User: The target is a DUF1376 domain-containing protein from Burkholderiaceae.

Target sequence: MTLTQTTFPLYVRCALETFSAHGERTKARLCELLDFFFKSTGQLQTDERSSLETMAVAYAKQRWQLGAVEGF

Starting antibody Fv, numbered sequentially along each chain: VH: EVQLVQSGAEVKKPGASVKVSCKASGYTYPSDVFHWVRQAPGQGLEWIGQIVLGYGYTTYARKFQGRVTMTADTSTSTVYMELSSLRSEDTAVYYCARYDPGPGEARDYWGQGTLVTVSS VL: DVQVTQSPSSLSASVGDRVTITCRSSQSLLDSGGKNDLSWYLHKPGKAPQLLIYEASKRASGVPDRFSGSGSGTDFTLTISSLQPEDFATYYCQQYGYNPRTFGQGTKVEIK

Computed backbone of the complex, before any changes:
């Protein structure tokens, strides 16, 4: 994965930062954070939401070595 | 524990501006989202806008667009709301709040409120 | 703007009563992720508001089990299963699926 956190839109970056800082390292938790920050940043539309969040999950899995974590 | 401490009460004349501060006393993250909400006498709660602390990204309610400016100082974990061209109907208690998705369950933190009185 | 309207505007109840408050939105709050973008707040005179419920039905951290939320789309309900002395307050729903975020007009719960 050559994507960096700085290539993601703000809501994804906020979600990844919070995910990194504390809480469960599960896919469900990351998806909850992505949804929370999507709504909190005022970006209430995009055709790209699904693909961005798929890329965010893939990034997190690689970055924090979560391949053995349930749900990843 | 996070506490939000707001600046003290203000009395202003119509046409003036007011800047209210809200300082977080605990640890903060750049992704923390702060909201401003007000309550005028005899009225309900009204959302004014939000700011993302370390990124400075703001969203304002249409009613306040052009009169409100929200800023942040990440070095002091302080957010500010400035409201200009004050009118008597802007008399209200102004609250800052931080909404935190938390580890697991969401929670919120609120400042004590700042009374702004606009009178001739 | 999306409006949310509460019913009733006020009610009187005794400790131990089951209380229900409704919130109706002018637009569906069911988002593309299958979540309802509706929260409930408690507000007492002289104190800051407090988040009770988010996503229509999830309790915020530290909120007692007697508070529950339900509903989907445009119609939502806050239920207090057994009212306690500390629950006499004004309750607000808030939609956060659309900008600007908007609060309901509030429901005052008073001691009978």

Expert: All structures and binding effects here are inferred by computation, not observed.

User: What happens with heavy-chain p.Pro101Leu / light-chain p.Asn99Gly?

Expert: The pair is disfavored by the calculation. Heavy-chain Pro101 in CDR-H3 rests against target Leu33, Phe36 and Phe37, its backbone hydrogen-bonding to Arg29, while light-chain Asn99 meets target Leu44. The variant cannot be placed reliably, so neither change can be singled out. The start remains the working design.

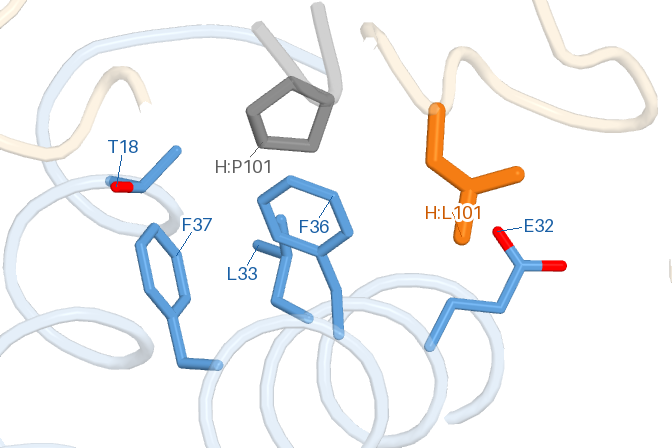
Heavy-chain p.Pro101Leu, old side chain gray and new orange, with target Leu33, Phe36 and Phe37 in blue. Throughout, dashed lines are the polar contacts of just the one model drawn; the description keeps to bonds found in a majority of the models.

User: And heavy-chain p.Pro101Val / light-chain p.Gly97Leu?

Expert: Predicted binding is reduced. The same proline goes, and a glycine that grazes target Leu44 gains bulk. With no dependable model of the complex, the cause stays open.

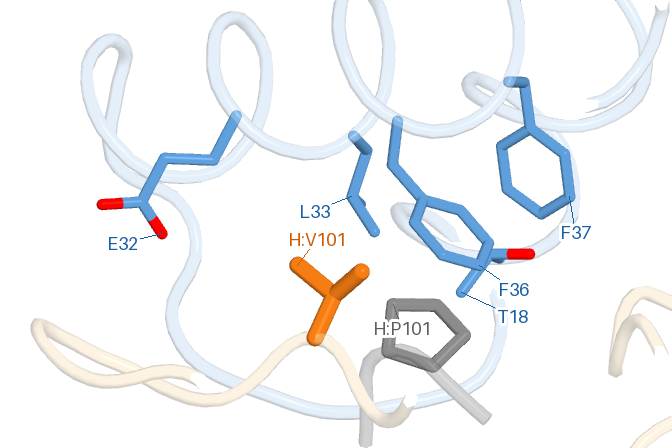
Heavy-chain p.Pro101Val beside target Leu33, Phe36 and Phe37.

User: What about heavy-chain p.Tyr29His / p.Tyr99Pro?

Expert: This pair is superior by the score and enters the working design. Tyr29 lies against target Ala21 and His22, whereas His29 meets Glu17. Pro99 keeps the tyrosine's contact with target Phe36. Heavy-chain Ser31 switches its hydrogen bond from target Thr18 to Glu17, and heavy-chain Tyr57 loses its bond to the target's Thr41 backbone. Engaging Glu17 may help, but the changes cannot be credited separately.

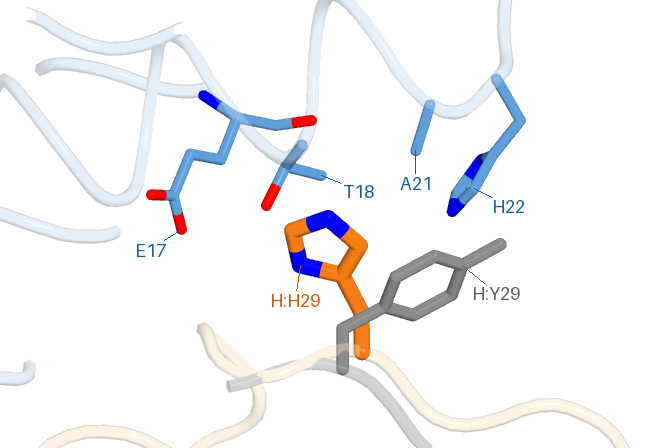
Heavy-chain p.Tyr29His with target Glu17, Thr18, Ala21 and His22.

User: How does light-chain p.Ser32Tyr fare?

Expert: It is inferior to the working design by the score. Serine only brushes target Arg49, and tyrosine leans on it. Some contacts form elsewhere, but heavy-chain Gly102 loses its backbone bond to target Arg29, and light-chain Lys35 its packing with target Asp35. Those losses may outweigh the gains.

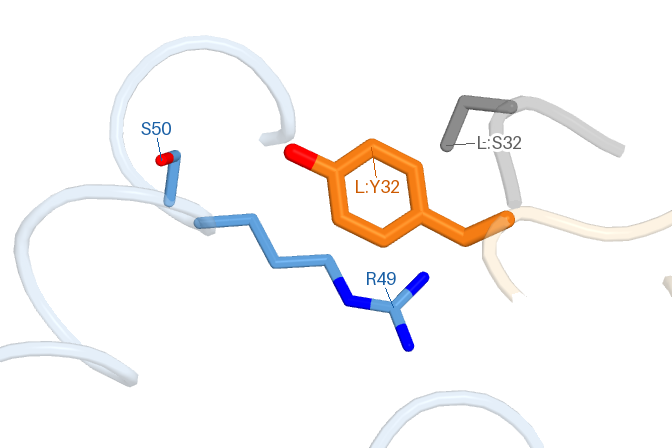
Light-chain p.Ser32Tyr near target Arg49 and Ser50.

User: What comes of heavy-chain p.His29Tyr / light-chain p.Asn99Ala?

Expert: The calculation disfavors it. Tyr29 leaves target Glu17 for Ala21 and His22, and heavy-chain Ser31 returns to target Thr18. The same Gly102 and Lys35 contacts vanish as in the previous round, while light-chain position 99 skims target Gly42 either way. This fits a role for Glu17, though the alanine may contribute.

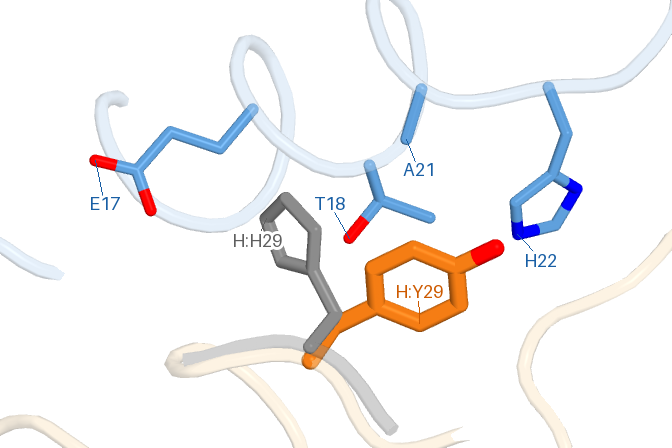
Heavy-chain p.His29Tyr with target Glu17, Thr18, Ala21 and His22.

User: And light-chain p.Gly33Tyr?

Expert: Predicted binding is improved, and the change is kept. Glycine has no lasting contact, but tyrosine reaches from CDR-L1 to lie against target Arg49 and hydrogen-bond to Glu53. Light-chain Asp31 gains a salt bridge to Arg49, and heavy-chain Val52 meets target Thr41. A flat ring with a polar tip plausibly suits this charged patch.

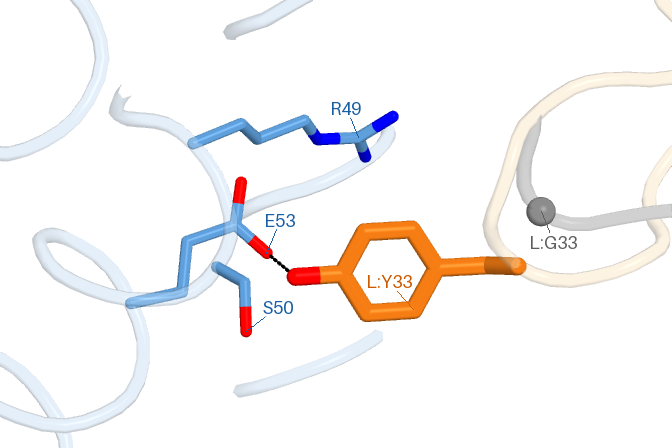
Light-chain p.Gly33Tyr beside target Arg49, Ser50 and Glu53.

User: What does heavy-chain p.Ala106Leu do?

Expert: It is favored by the calculation and joins the working design. Alanine makes no consistent contact, whereas leucine reaches target Phe36, probably shielding more of that hydrophobic ring from water. The backbone of heavy-chain Pro101 also regains its hydrogen bond to target Arg29.

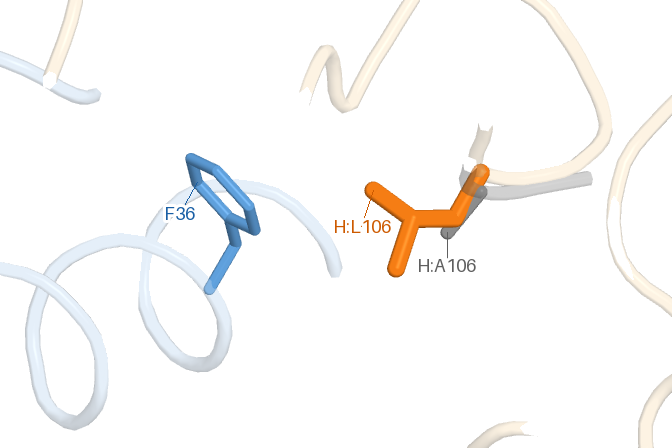
Heavy-chain p.Ala106Leu with target Phe36.

User: How about light-chain p.Tyr96Gln?

Expert: Predicted binding is reduced. This CDR-L3 tyrosine sits against target Lys39, which glutamine hardly reaches. The ring likely offers a better surface for the lysine's hydrocarbon stem.

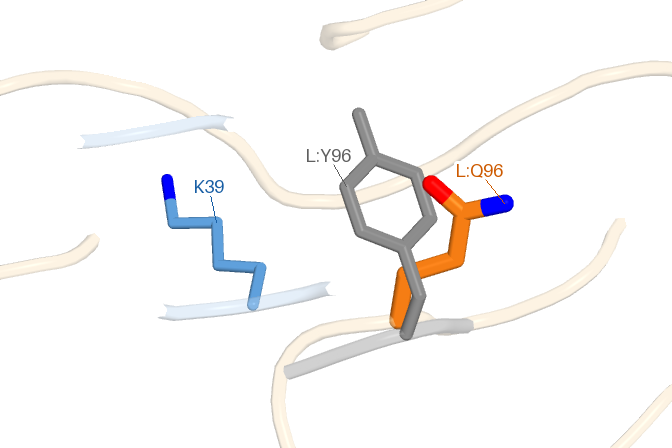
Light-chain p.Tyr96Gln with target Lys39.

User: And heavy-chain p.Ser31Val / light-chain p.Asp37Glu?

Expert: The calculation strongly disfavors this pair. Valine still touches target Cys14 and Phe37 but meets Glu17 without serine's hydrogen bond, and heavy-chain His29 loses contact with that glutamate. Glu37 keeps the salt bridge to target Lys39 yet brings its negative charge near target Asp35. Light-chain Lys35 stops packing against Asp35 and approaches the similarly charged Lys39. Lost bonding and repulsion could both matter.

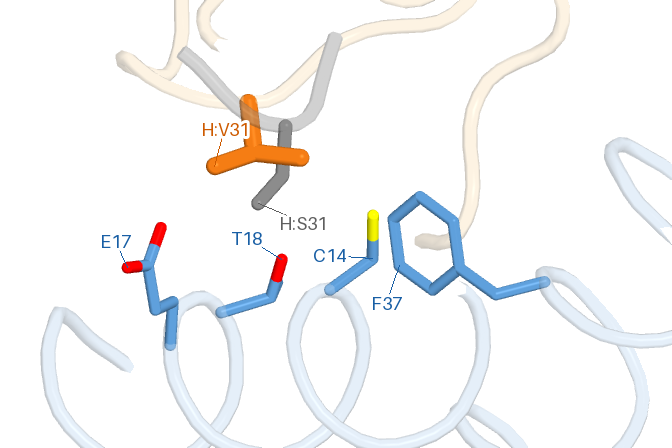
Heavy-chain p.Ser31Val among target Cys14, Glu17, Thr18 and Phe37.

User: What is the result for heavy-chain p.Gln50Tyr?

Expert: It is inferior by the score. This CDR-H2 glutamine touches target Thr41. Tyrosine does too, adding contact with Ser40 and a hydrogen bond to the Thr41 backbone, so the contacts do not explain the decline.

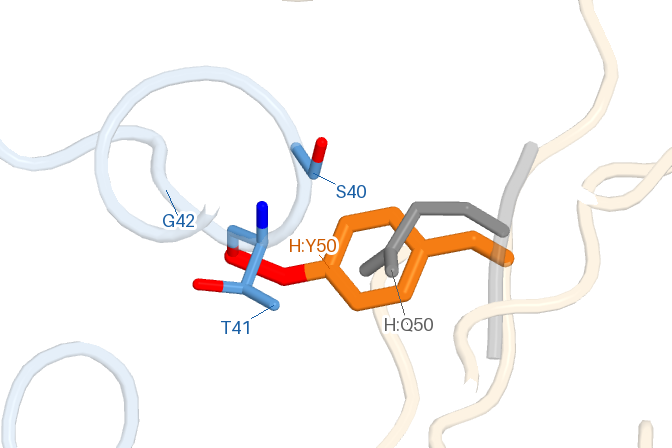
Heavy-chain p.Gln50Tyr near target Ser40, Thr41 and Gly42.

User: And heavy-chain p.Tyr55Leu?

Expert: Predicted binding is reduced. Tyrosine covers target Leu10 and Cys14 and hydrogen-bonds to Glu17. Leucine retains only Leu10, and heavy-chain Val52 parts from target Thr41. The site seems to reward tyrosine's reach and hydroxyl over hydrophobicity alone.

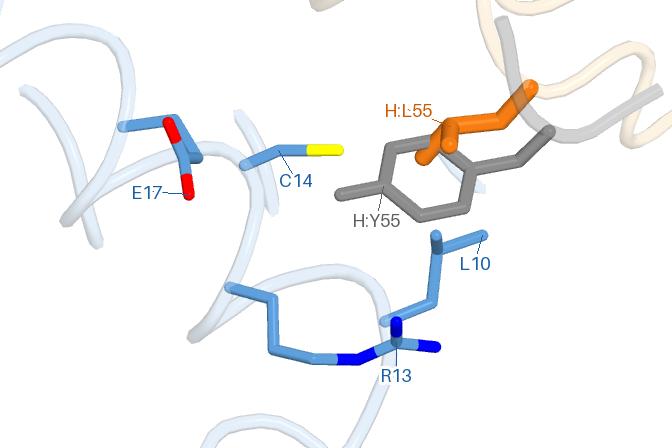
Heavy-chain p.Tyr55Leu beside target Leu10, Cys14 and Glu17.

User: What follows from heavy-chain p.Arg107Lys?

Expert: Predicted binding is essentially unchanged, so arginine stays. Neither positively charged side chain holds a contact with the target. Light-chain Asn99 gains a hydrogen bond to the target's Gly42 backbone, without evident benefit.

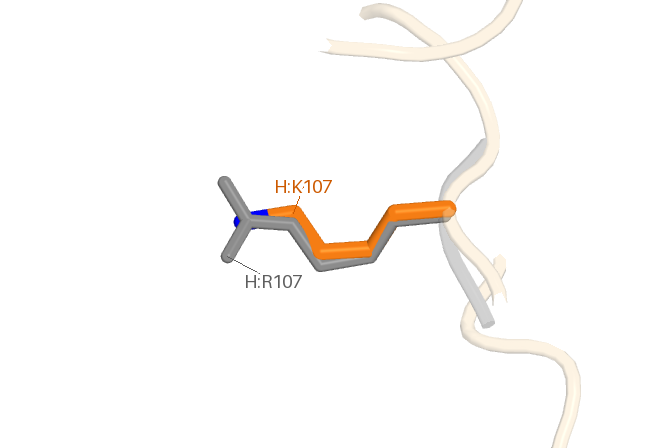
Heavy-chain p.Arg107Lys, with no target residue near enough to draw.

User: How does heavy-chain p.Tyr27Trp compare?

Expert: It is about level by the score and is not adopted. Either ring only grazes target Hi‌s22, so the larger one apparently adds little.

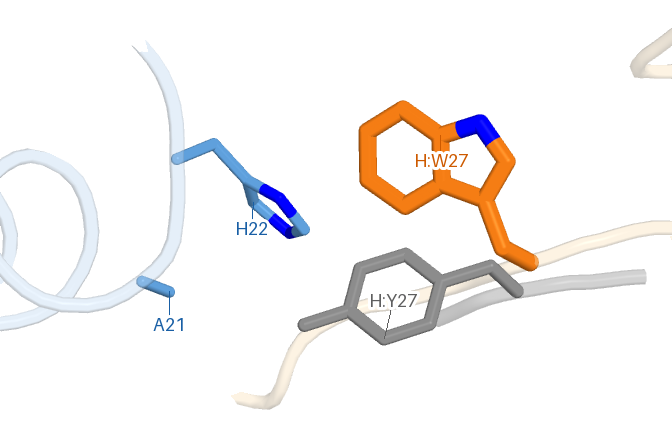
Heavy-chain p.Tyr27Trp near target Ala21 and His22.

User: What about heavy-chain p.Ser31Tyr?

Expert: It is disfavored by the calculation. Tyrosine touches target Cys14 and Glu17 but gives up serine's Phe37 contact and Glu17 hydrogen bond. Heavy-chain His29 also leaves Glu17, heavy-chain Tyr55 shifts its bond to target Arg13, and light-chain Lys35 loses its packing with target Asp35. Together with the valine round, this suggests a small hydrogen-bond donor fits here.

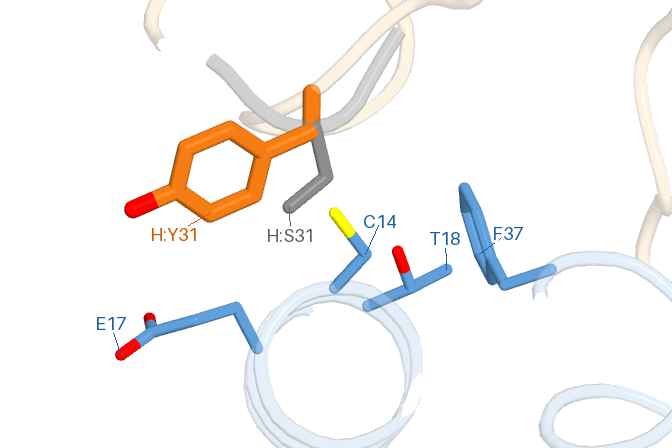
Heavy-chain p.Ser31Tyr among target Cys14, Glu17, Thr18 and Phe37.

User: And heavy-chain p.Pro101Met?

Expert: The calculation shows no clear preference, so proline remains. Methionine keeps the backbone bond to target Arg29 and the Phe36 contact, trading Leu33 for Glu32. Heavy-chain Pro103 now meets Arg29, and the heavy-chain Gly104 backbone bonds to Glu32. Proline thus appears replaceable here; the leucine and valine rounds involved partner changes and a different working design.

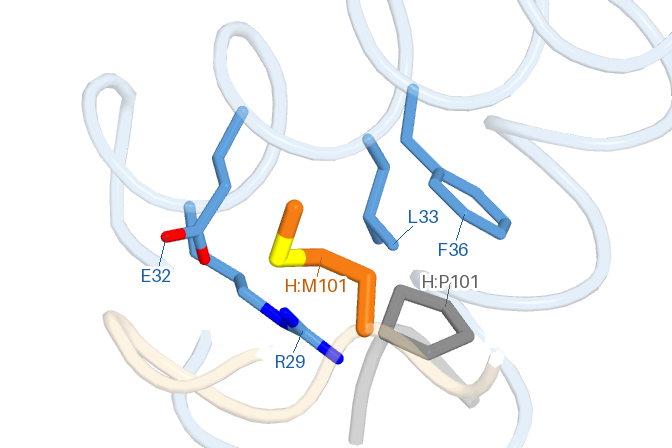
Heavy-chain p.Pro101Met with target Arg29, Glu32, Leu33 and Phe36.

User: What happens with light-chain p.Tyr98Ala?

Expert: Predicted binding is about unchanged, and tyrosine is retained. It has no persistent target contact, and alanine merely brushes target Leu44, so the ring seems to contribute little.

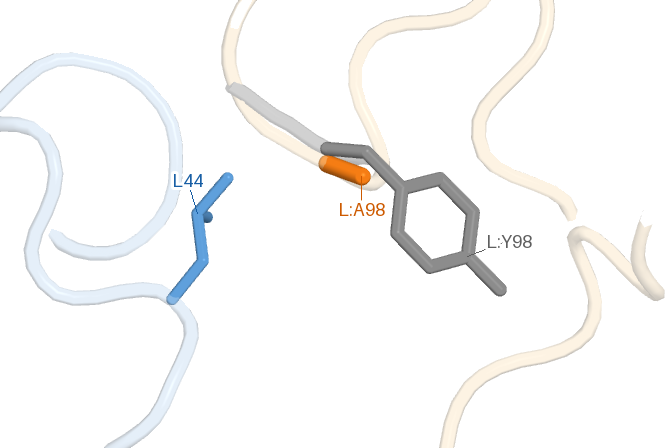
Light-chain p.Tyr98Ala near target Leu44.

User: Which design comes out best, and what does this target want?

Expert: The best carries heavy-chain p.Tyr29His / p.Tyr99Pro / p.Ala106Leu and light-chain p.Gly33Tyr. It is far superior to the start by the score, with moderate confidence in its predicted interface.

Its sequence: VH: EVQLVQSGAEVKKPGASVKVSCKASGYTHPSDVFHWVRQAPGQGLEWIGQIVLGYGYTTYARKFQGRVTMTADTSTSTVYMELSSLRSEDTAVYYCARPDPGPGELRDYWGQGTLVTVSS VL: DVQVTQSPSSLSASVGDRVTITCRSSQSLLDSYGKNDLSWYLHKPGKAPQLLIYEASKRASGVPDRFSGSGSGTDFTLTISSLQPEDFATYYCQQYGYNPRTFGQGTKVEIK

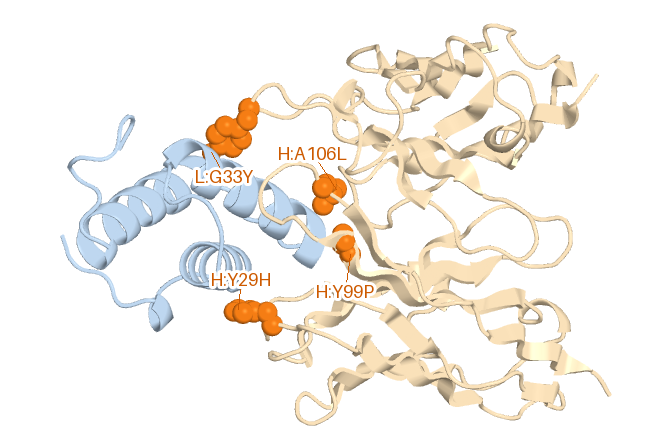
The whole final complex, target pale blue and binder pale orange, with side chains that differ from the start as orange spheres.

On the heavy chain, the predictions favor a small hydrogen-bond donor at 31 and tyrosine at 55, gathered with His29 around target Glu17, the tyrosine also covering Leu10 and Cys14. They favor nonpolar side chains around target Phe36, with proline at 99, proline or methionine at 101 and leucine at 106, while that loop's backbone bonds to target Arg29.

On the light chain, they favor Tyr33 against target Arg49 and Tyr96 against target Lys39. The preferred model also pairs light-chain Asp31 and Asp37 with that lysine, and light-chain Lys35 with target Asp35.

They argue against tyrosine at heavy-chain 31 or 50 or light-chain 32, and against losing the rings at heavy-chain 55 and light-chain 96. More tentatively, they discourage bringing additional like charges near target Asp35 and Lys39.